Biochemist: The target is a 2,3-diphosphoglycerate-dependent phosphoglycerate mutase from Brochothrix: MQGWGDSPLIQVGIDGAKAVGDVLKDVDFNACFTSTSGRTQQTADYILANHSDVPRYAKPDLREMYFGIWDGMSSTAAKEYEEFHTMRDTPAKYRAQVSGGETYQQMLDRTMRVLKRIEETDVEGNVLIVSHGMVLRQLMYVLGGGDWREHRDKSENILNTSISIVDYKDDTYTVREVNKIDHLEGLGLD

The starting design is an 84-residue minibinder: MRRFDVVNAPRPLPRLERLAEAISDPERRREAVRAVREINRLGSHDELQEAEDEAVEAAALPTREERERRIEEVLRRYRRLVRR

Folding the sequences together gives this model.
Amino acid sequence: MQGWGDSPLIQVGIDGAKAVGDVLKDVDFNACFTSTSGRTQQTADYILANHSDVPRYAKPDLREMYFGIWDGMSSTAAKEYEEFHTMRDTPAKYRAQVSGGETYQQMLDRTMRVLKRIEETDVEGNVLIVSHGMVLRQLMYVLGGGDWREHRDKSENILNTSISIVDYKDDTYTVREVNKIDHLEGLGLD
Amino acid sequence: MRRFDVVNAPRPLPRLERLAEAISDPERRREAVRAVREINRLGSHDELQEAEDEAVEAAALPTREERERRIEEVLRRYRRLVRR
Repeated sequence: MQGWGDSPLIQVGIDGAKAVGDVLKDVDFNACFTSTSGRTQQTADYILANHSDVPRYAKPDLREMYFGIWDGMSSTAAKEYEEFHTMRDTPAKYRAQVSGGETYQQMLDRTMRVLKRIEETDVEGNVLIVSHGMVLRQLMYVLGGGDWREHRDKSENILNTSISIVDYKDDTYTVREVNKIDHLEGLGLD
Repeated sequence: MRRFDVVNAPRPLPRLERLAEAISDPERRREAVRAVREINRLGSHDELQEAEDEAVEAAALPTREERERRIEEVLRRYRRLVRR
């Protein structure tokens, strides 16, 4: 299980990040927020390769879910724990007592804290956020009006180098796109 | 008014990639590397975690033949799963 652990990007990931940069090349970003994980910072480097002077901020609160004792453990070994299945299937019941990781409520609270901090600035216009699969799956569902307790049953998976688009206006989030992967068609699979 | 473009940083599959690249036969190696790339693009977080963990187990097998056979089985299974 890889939560807060990190690995460098492989070529298919690099190609995907470059494809994101191509699709977003005409967007004037006023800021970029990554997690503190190297893979989000490396991804942002490739996305912003054709942008200049975009201020960057690394936020610990954008890190992937912390899995406690399962972090670094194989999923085969982790599946021997009843609580692991609760974590995968039943977010509302997952207490992280055995794992010592974080709950879905704790993960949501920390990611929403980043968004609230951005809302309190006078930065307007376009913002790039680069984060991780499980945290973004929950976040996109909740910003779209969903209950985090249901997100493992009802939300879309968030695929590698997918793009989601969210508007913020008048204290309201509007999710326009989730998990867009059109820019990845044919890329790197020839 | 703000617009957020939100990007999922790719979760890499370093062990799965290394084992695919180590396959001795050039044609089988090429197909294995292609499978790793497809799995990485289309896999959910859970599928990517499981595939990489199985690659760690495959790497522990004592002979090259066992490692190659096991990794090709893993690649075949996860390639099928992510295409659904």

How does it sit?

Structural biologist: Its first strand pairs with target strands around Ile129 and Ser164. The following loop passes target Thr43 and Asn160, the second helix meets target Val12 and Leu184, and the third offers acidic residues to target Lys79, Arg88 and Arg152. All structures and outcomes here are computed, not measured.

Biochemist: The first step mutates binder Asn40 to Lys. What is the predicted effect or two?

Structural biologist: Steep decline. Asn40, in the second helix, lies against target Val12 and hydrogen-bonds to target Asn160. With lysine, no reliable pose emerges, so a long, charged side chain may fit poorly here.

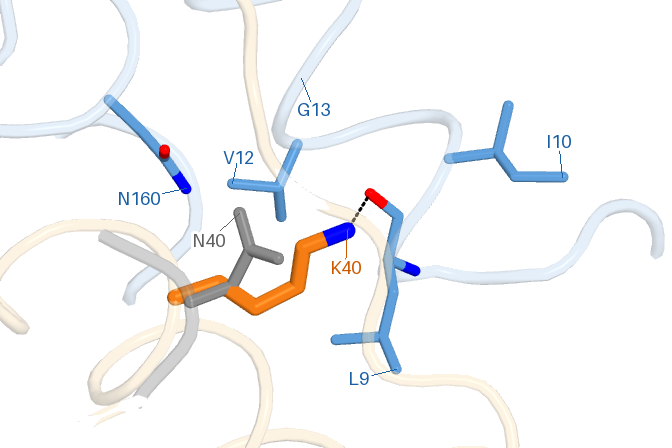
Asn40 to Lys near target Val12 and Asn160, with the old side chain gray, the new one orange and target residues blue. Here and below, any dashes link polar atoms that lie close in one sampled model; only those that persist from model to model count as bonds in the text.

Biochemist: How does Glu50 to Gln compare with the working design?

Structural biologist: It is predicted to bind worse. Glu50, in the third helix, forms salt bridges with target Lys79 and Arg88, while glutamine only grazes target Ser75 and Lys79. Their shapes are similar, so charge probably matters. We keep Glu50.

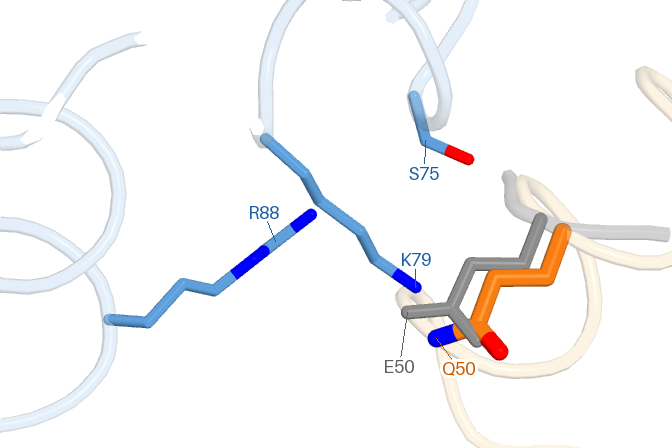
Glu50 to Gln beside target Ser75, Lys79 and Arg88.

Biochemist: Would the Arg41 to Pro variant be expected to bind less well?

Structural biologist: Yes, much weaker binding is expected. Arg41 rests on target Leu184, Leu187 and Leu189 and hydrogen-bonds to the backbone there. Proline reaches only target Val12, and neighbouring Asn40 loses a hydrogen bond to target Asn160. Proline may also distort the second helix.

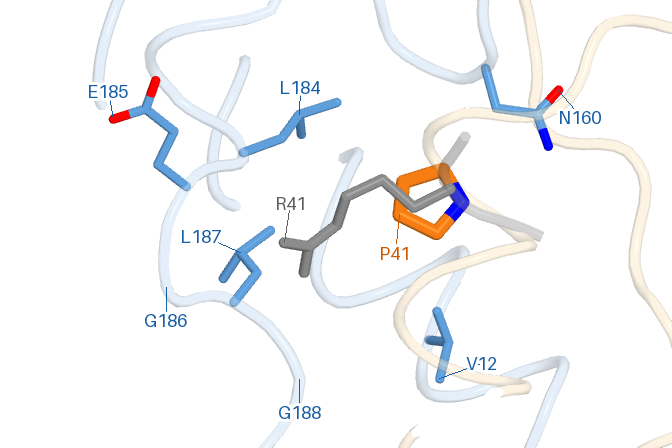
Arg41 to Pro near target Val12, Leu184 and Leu187.

Biochemist: Is Arg41 to Phe, with Asp53 to Ser, predicted to give better affinity?

Structural biologist: Yes, better predicted affinity. Phe41 gives up arginine's hydrogen bonds but contacts target Val12, Gly16, Leu184 and Leu187, a nonpolar patch that plausibly suits a ring. Ser53, in the third helix, retains the hydrogen bond to target Ser75's backbone but loses the one to its side chain. Neither mutation can take sole credit, and both enter the working design.

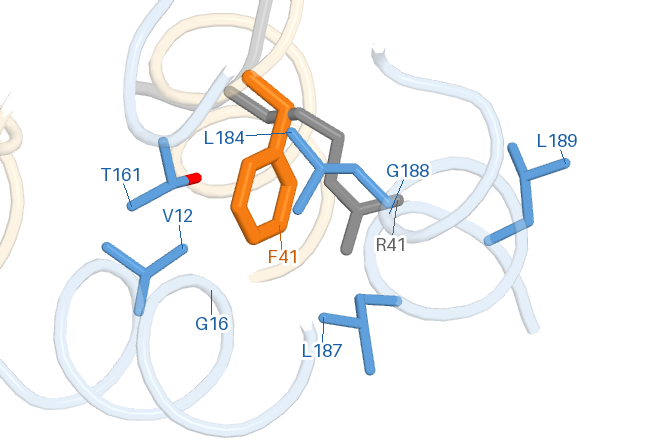
Arg41 to Phe among target Val12, Gly16, Leu184 and Leu187.

Biochemist: Is Gln49 to Asp, with Val56 to Phe, modelled as a stronger binder?

Structural biologist: No, far weaker in the prediction. Both sit in the third helix. Gln49 touches target Met1 and hydrogen-bonds to target Gln2's backbone, whereas the shorter aspartate engages only target Ser75. Val56 has no consistent partner, and phenylalanine merely brushes target Thr76. Either could be responsible, and neither stays.

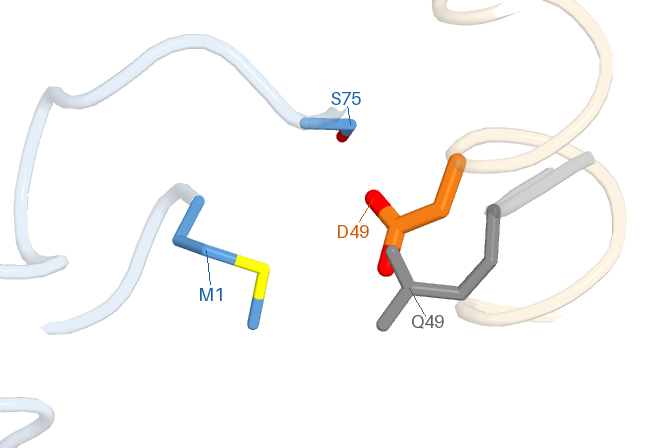
Gln49 to Asp near target Met1 and Ser75, with the old binder overlaid on the new pose.

Biochemist: Is Val6 to Phe an improvement or a regression?

Structural biologist: Neither; it is modelled as on par. Val6, on the strand, nestles against target Ile129, Leu136 and Met140. The ring also reaches target Leu115, Leu139 and Val166, but the extra contact brings no clear benefit, so valine remains.

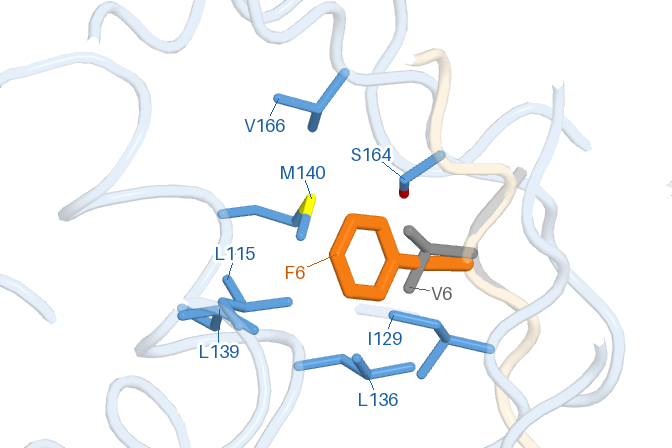
Val6 to Phe among target Leu115, Ile129, Leu136 and Met140.

Biochemist: What is the predicted consequence of Arg2 to Gln?

Structural biologist: Essentially none. Arg2, early in the strand, hydrogen-bonds to the target backbone at Ile118, Glu119, Thr121 and Val123. Glutamine keeps the bonds to Ile118 and Val123, plus backbone pairing with target Tyr168, which apparently suffices. Arg2 stays.

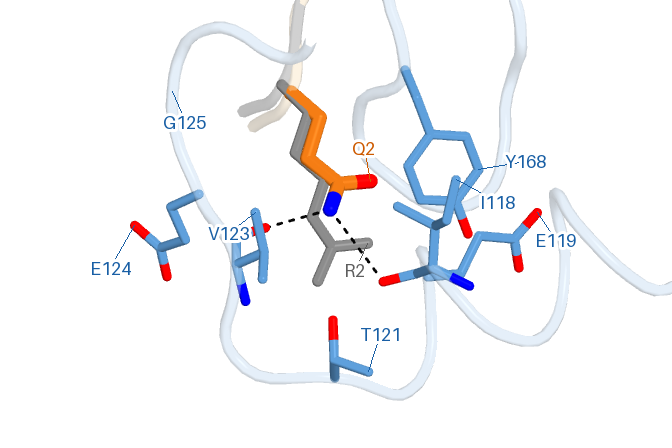
Arg2 to Gln near target Ile118, Val123 and Tyr168.

Biochemist: How does Phe41 to Leu, with Ser53 back to Asp, compare?

Structural biologist: It is predicted to bind worse than the working design. Leucine holds target Val12 and Leu187 but loses Gly16 and Leu184, while Asp53 regains its hydrogen bond to target Ser75's side chain. Poorer coverage of the patch could explain this, though aspartate may contribute. Both are dropped.

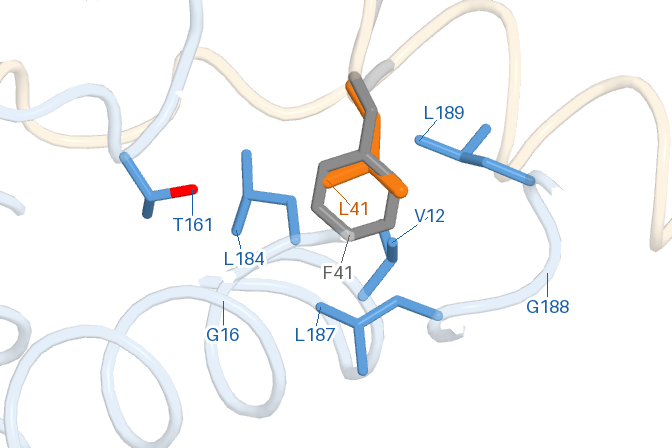
Phe41 to Leu near target Val12, Gly16, Leu184 and Leu187.

Biochemist: Is weaker binding predicted for Pro10 to His with Glu57 to His?

Structural biologist: Yes, far weaker binding is predicted. Pro10, in the loop after the strand, fits against target Leu9, Gly13, Thr43, Asn160 and Thr161. Histidine picks up target Val12 but loses Leu9, Thr43 and Thr161. His57, in the third helix, preserves glutamate's hydrogen bond to target Thr76. That points toward position 10 without isolating it.

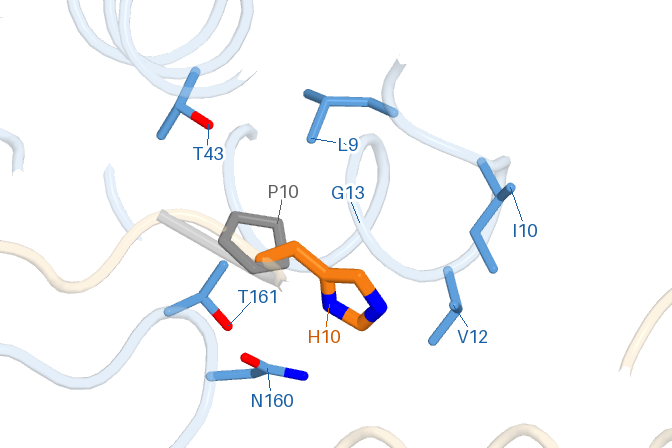
Pro10 to His near target Leu9, Val12, Thr43 and Thr161.

Biochemist: Does Asp5 to Leu, with Phe41 to Ile, raise the computed affinity?

Structural biologist: No, predicted affinity is about equal. Leu5 keeps aspartate's strand pairing and contacts with target Leu24 and Phe29, adding target Asn126. Ile41 trades target Gly16 for Leu189 and retains Leu184. The ring may be dispensable, unless the mutations offset each other. The working design is unchanged.

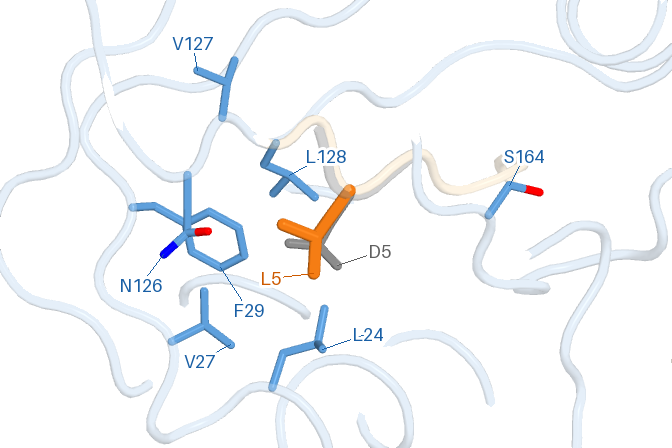
Asp5 to Leu near target Leu24, Phe29 and Asn126.

Biochemist: Is Arg11 to Phe predicted to be a stronger binder?

Structural biologist: Yes, it is computed to be stronger, and we carry it forward. Its own contacts don't explain why: both loop residues touch target Gln2 and hydrogen-bond through their backbone to target Asn160. The loop may settle differently, since binder Pro12 now meets target Gln2, Pro14 meets target Ile10, and Glu17 bonds to target Gln11's backbone.

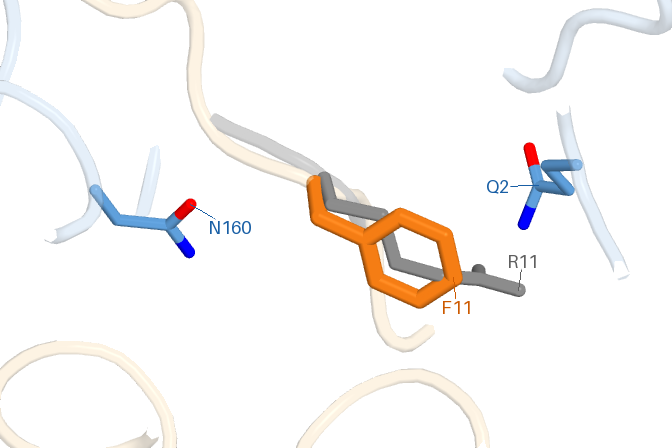
Arg11 to Phe beside target Gln2 and Asn160.

Biochemist: Is Arg2 to Lys, with Asn40 to His, a gain or a loss?

Structural biologist: Neither; the prediction puts it level, so it isn't adopted. Lysine gives up some hydrogen bonds to the target backbone but forms a salt bridge with target Glu124. His40 preserves asparagine's contact with target Val12 and its hydrogen bonds to target Asn160.

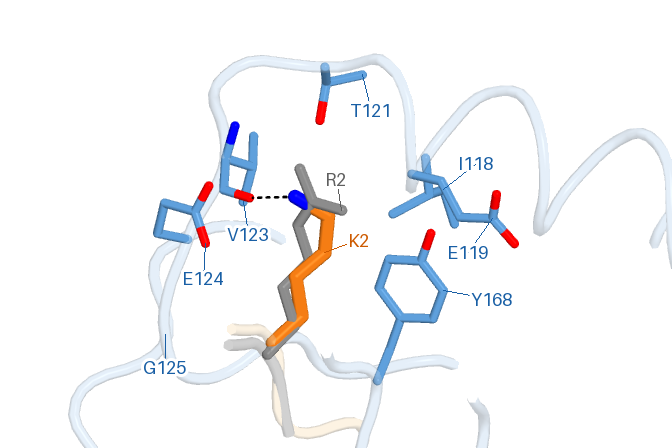
Arg2 to Lys near target Glu119, Val123 and Glu124.

Biochemist: Briefly, what is predicted for Pro10 to Leu?

Structural biologist: Sharp decline. Like histidine, leucine loses target Leu9, Thr43 and Thr161, despite reaching target Ile10 and Val12. This mutation comes alone, suggesting that proline's compact ring and constrained backbone matter more than hydrophobicity. Pro10 stays.

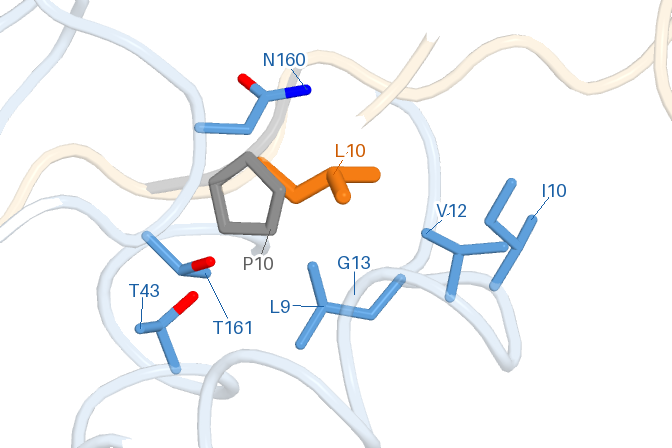
Pro10 to Leu near target Leu9, Ile10, Val12 and Thr43.

Biochemist: How does Val6 to Phe with Asn40 to His compare?

Structural biologist: It is expected to bind comparably. Phe6 again extends to target Leu115, Leu139 and Val166, and His40 maintains the bonds to target Asn160. Binder Phe4 loses side-chain contact with target Val166, perhaps making room for the new ring. Neither mutation is kept.

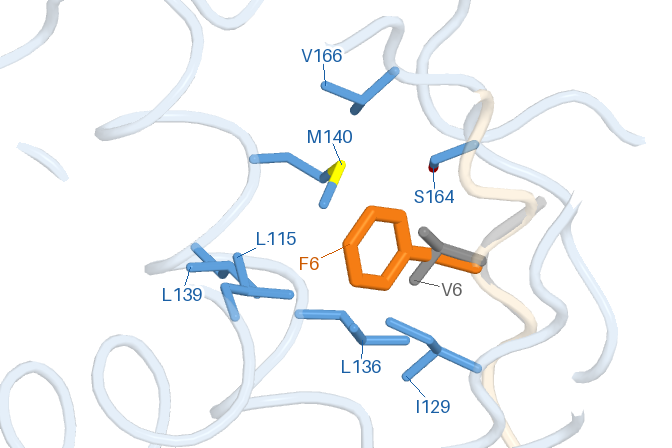
Val6 to Phe among target Leu115, Leu139 and Val166.

Biochemist: Is Val6 to Phe alone predicted to bind less well, now that Phe11 is present?

Structural biologist: No, comparable binding is expected. The ring makes the same added contacts, while binder Phe4 again slips off target Val166 and Asp5 off target Leu24. Gains and losses may cancel, and valine remains.

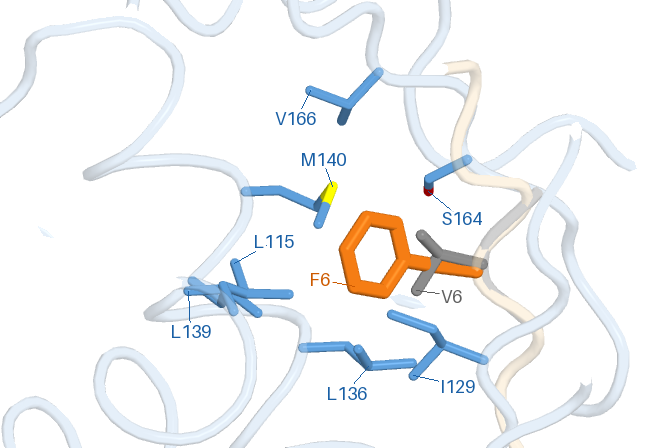
Val6 to Phe near target Ile129, Met140 and Val166.

Biochemist: Does Asn40 to His alone improve the predicted affinity?

Structural biologist: No, computed affinity is about the same, so Asn40 stays. Histidine reproduces the hydrogen bonds to target Asn160 and also leans against it. Given lysine's outcome, the site seems to favor a fairly compact polar residue.

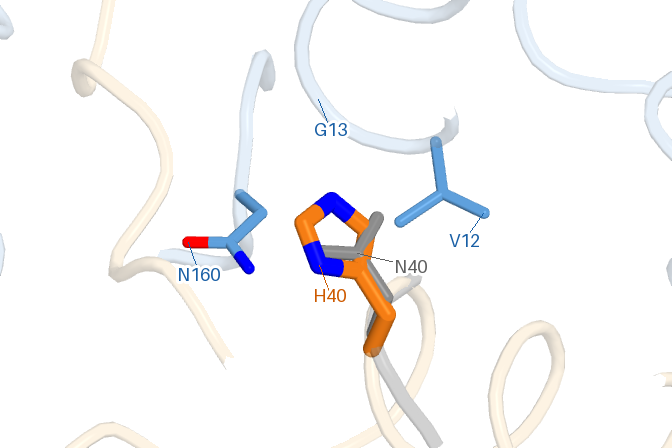
Asn40 to His beside target Val12, Gly13 and Asn160.

Biochemist: Is His45 to Phe expected to be a stronger binder?

Structural biologist: No, equivalent in the prediction. His45, at the start of the third helix, hydrogen-bonds to target Glu64 and touches target Met134. Phenylalanine loses that bond but lies against target Glu64, Phe67 and Met134, apparently an even exchange. His45 stays.

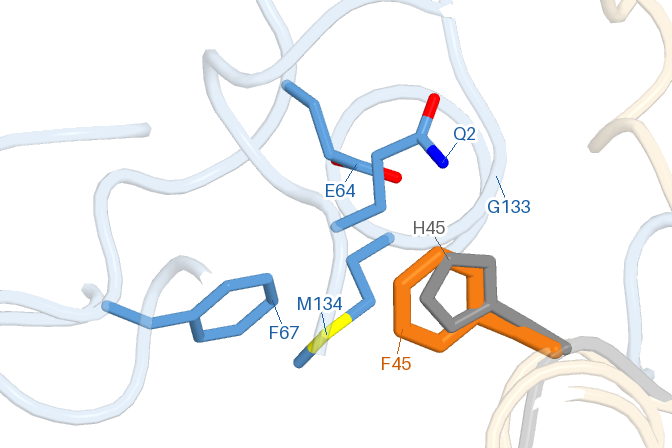
His45 to Phe near target Glu64, Phe67 and Met134.

Biochemist: Which design is best overall?

Structural biologist: The one carrying Arg11 to Phe, Arg41 to Phe and Asp53 to Ser. It has a confidently modelled interface and is predicted to bind better than the start.

Its sequence is: MRRFDVVNAPFPLPRLERLAEAISDPERRREAVRAVREINFLGSHDELQEAESEAVEAAALPTREERERRIEEVLRRYRRLVRR

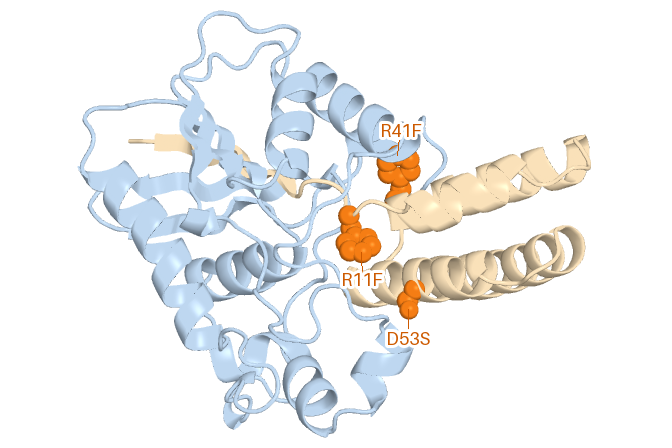
The final complex, with the target pale blue, the binder pale orange and side chains that differ from the start as orange spheres.

Biochemist: So what does this target want from a binder?

Structural biologist: The predictions favor a paired strand at binder positions 2 to 8, with nonpolar residues at 4, 6 and 7; extra bulk at 6 adds nothing clear. Beyond it, they favor proline at 10, phenylalanine at 11, and asparagine or histidine at 40 for target Asn160. At 41 they favor a hydrophobic side chain reaching target Leu184, with phenylalanine alongside Ser53 doing best. Glu50 should stay acidic for target Lys79 and Arg88, beside Asp46, which pairs with target Arg88 and Arg152. Position 2 accepts other long polar residues, and 45 either ring tried.

They disfavor replacing Pro10, neutralizing Glu50, and placing lysine at 40 or proline at 41. Asp49 with Phe56, and Leu41 with Asp53, are also disfavored, though only as pairs.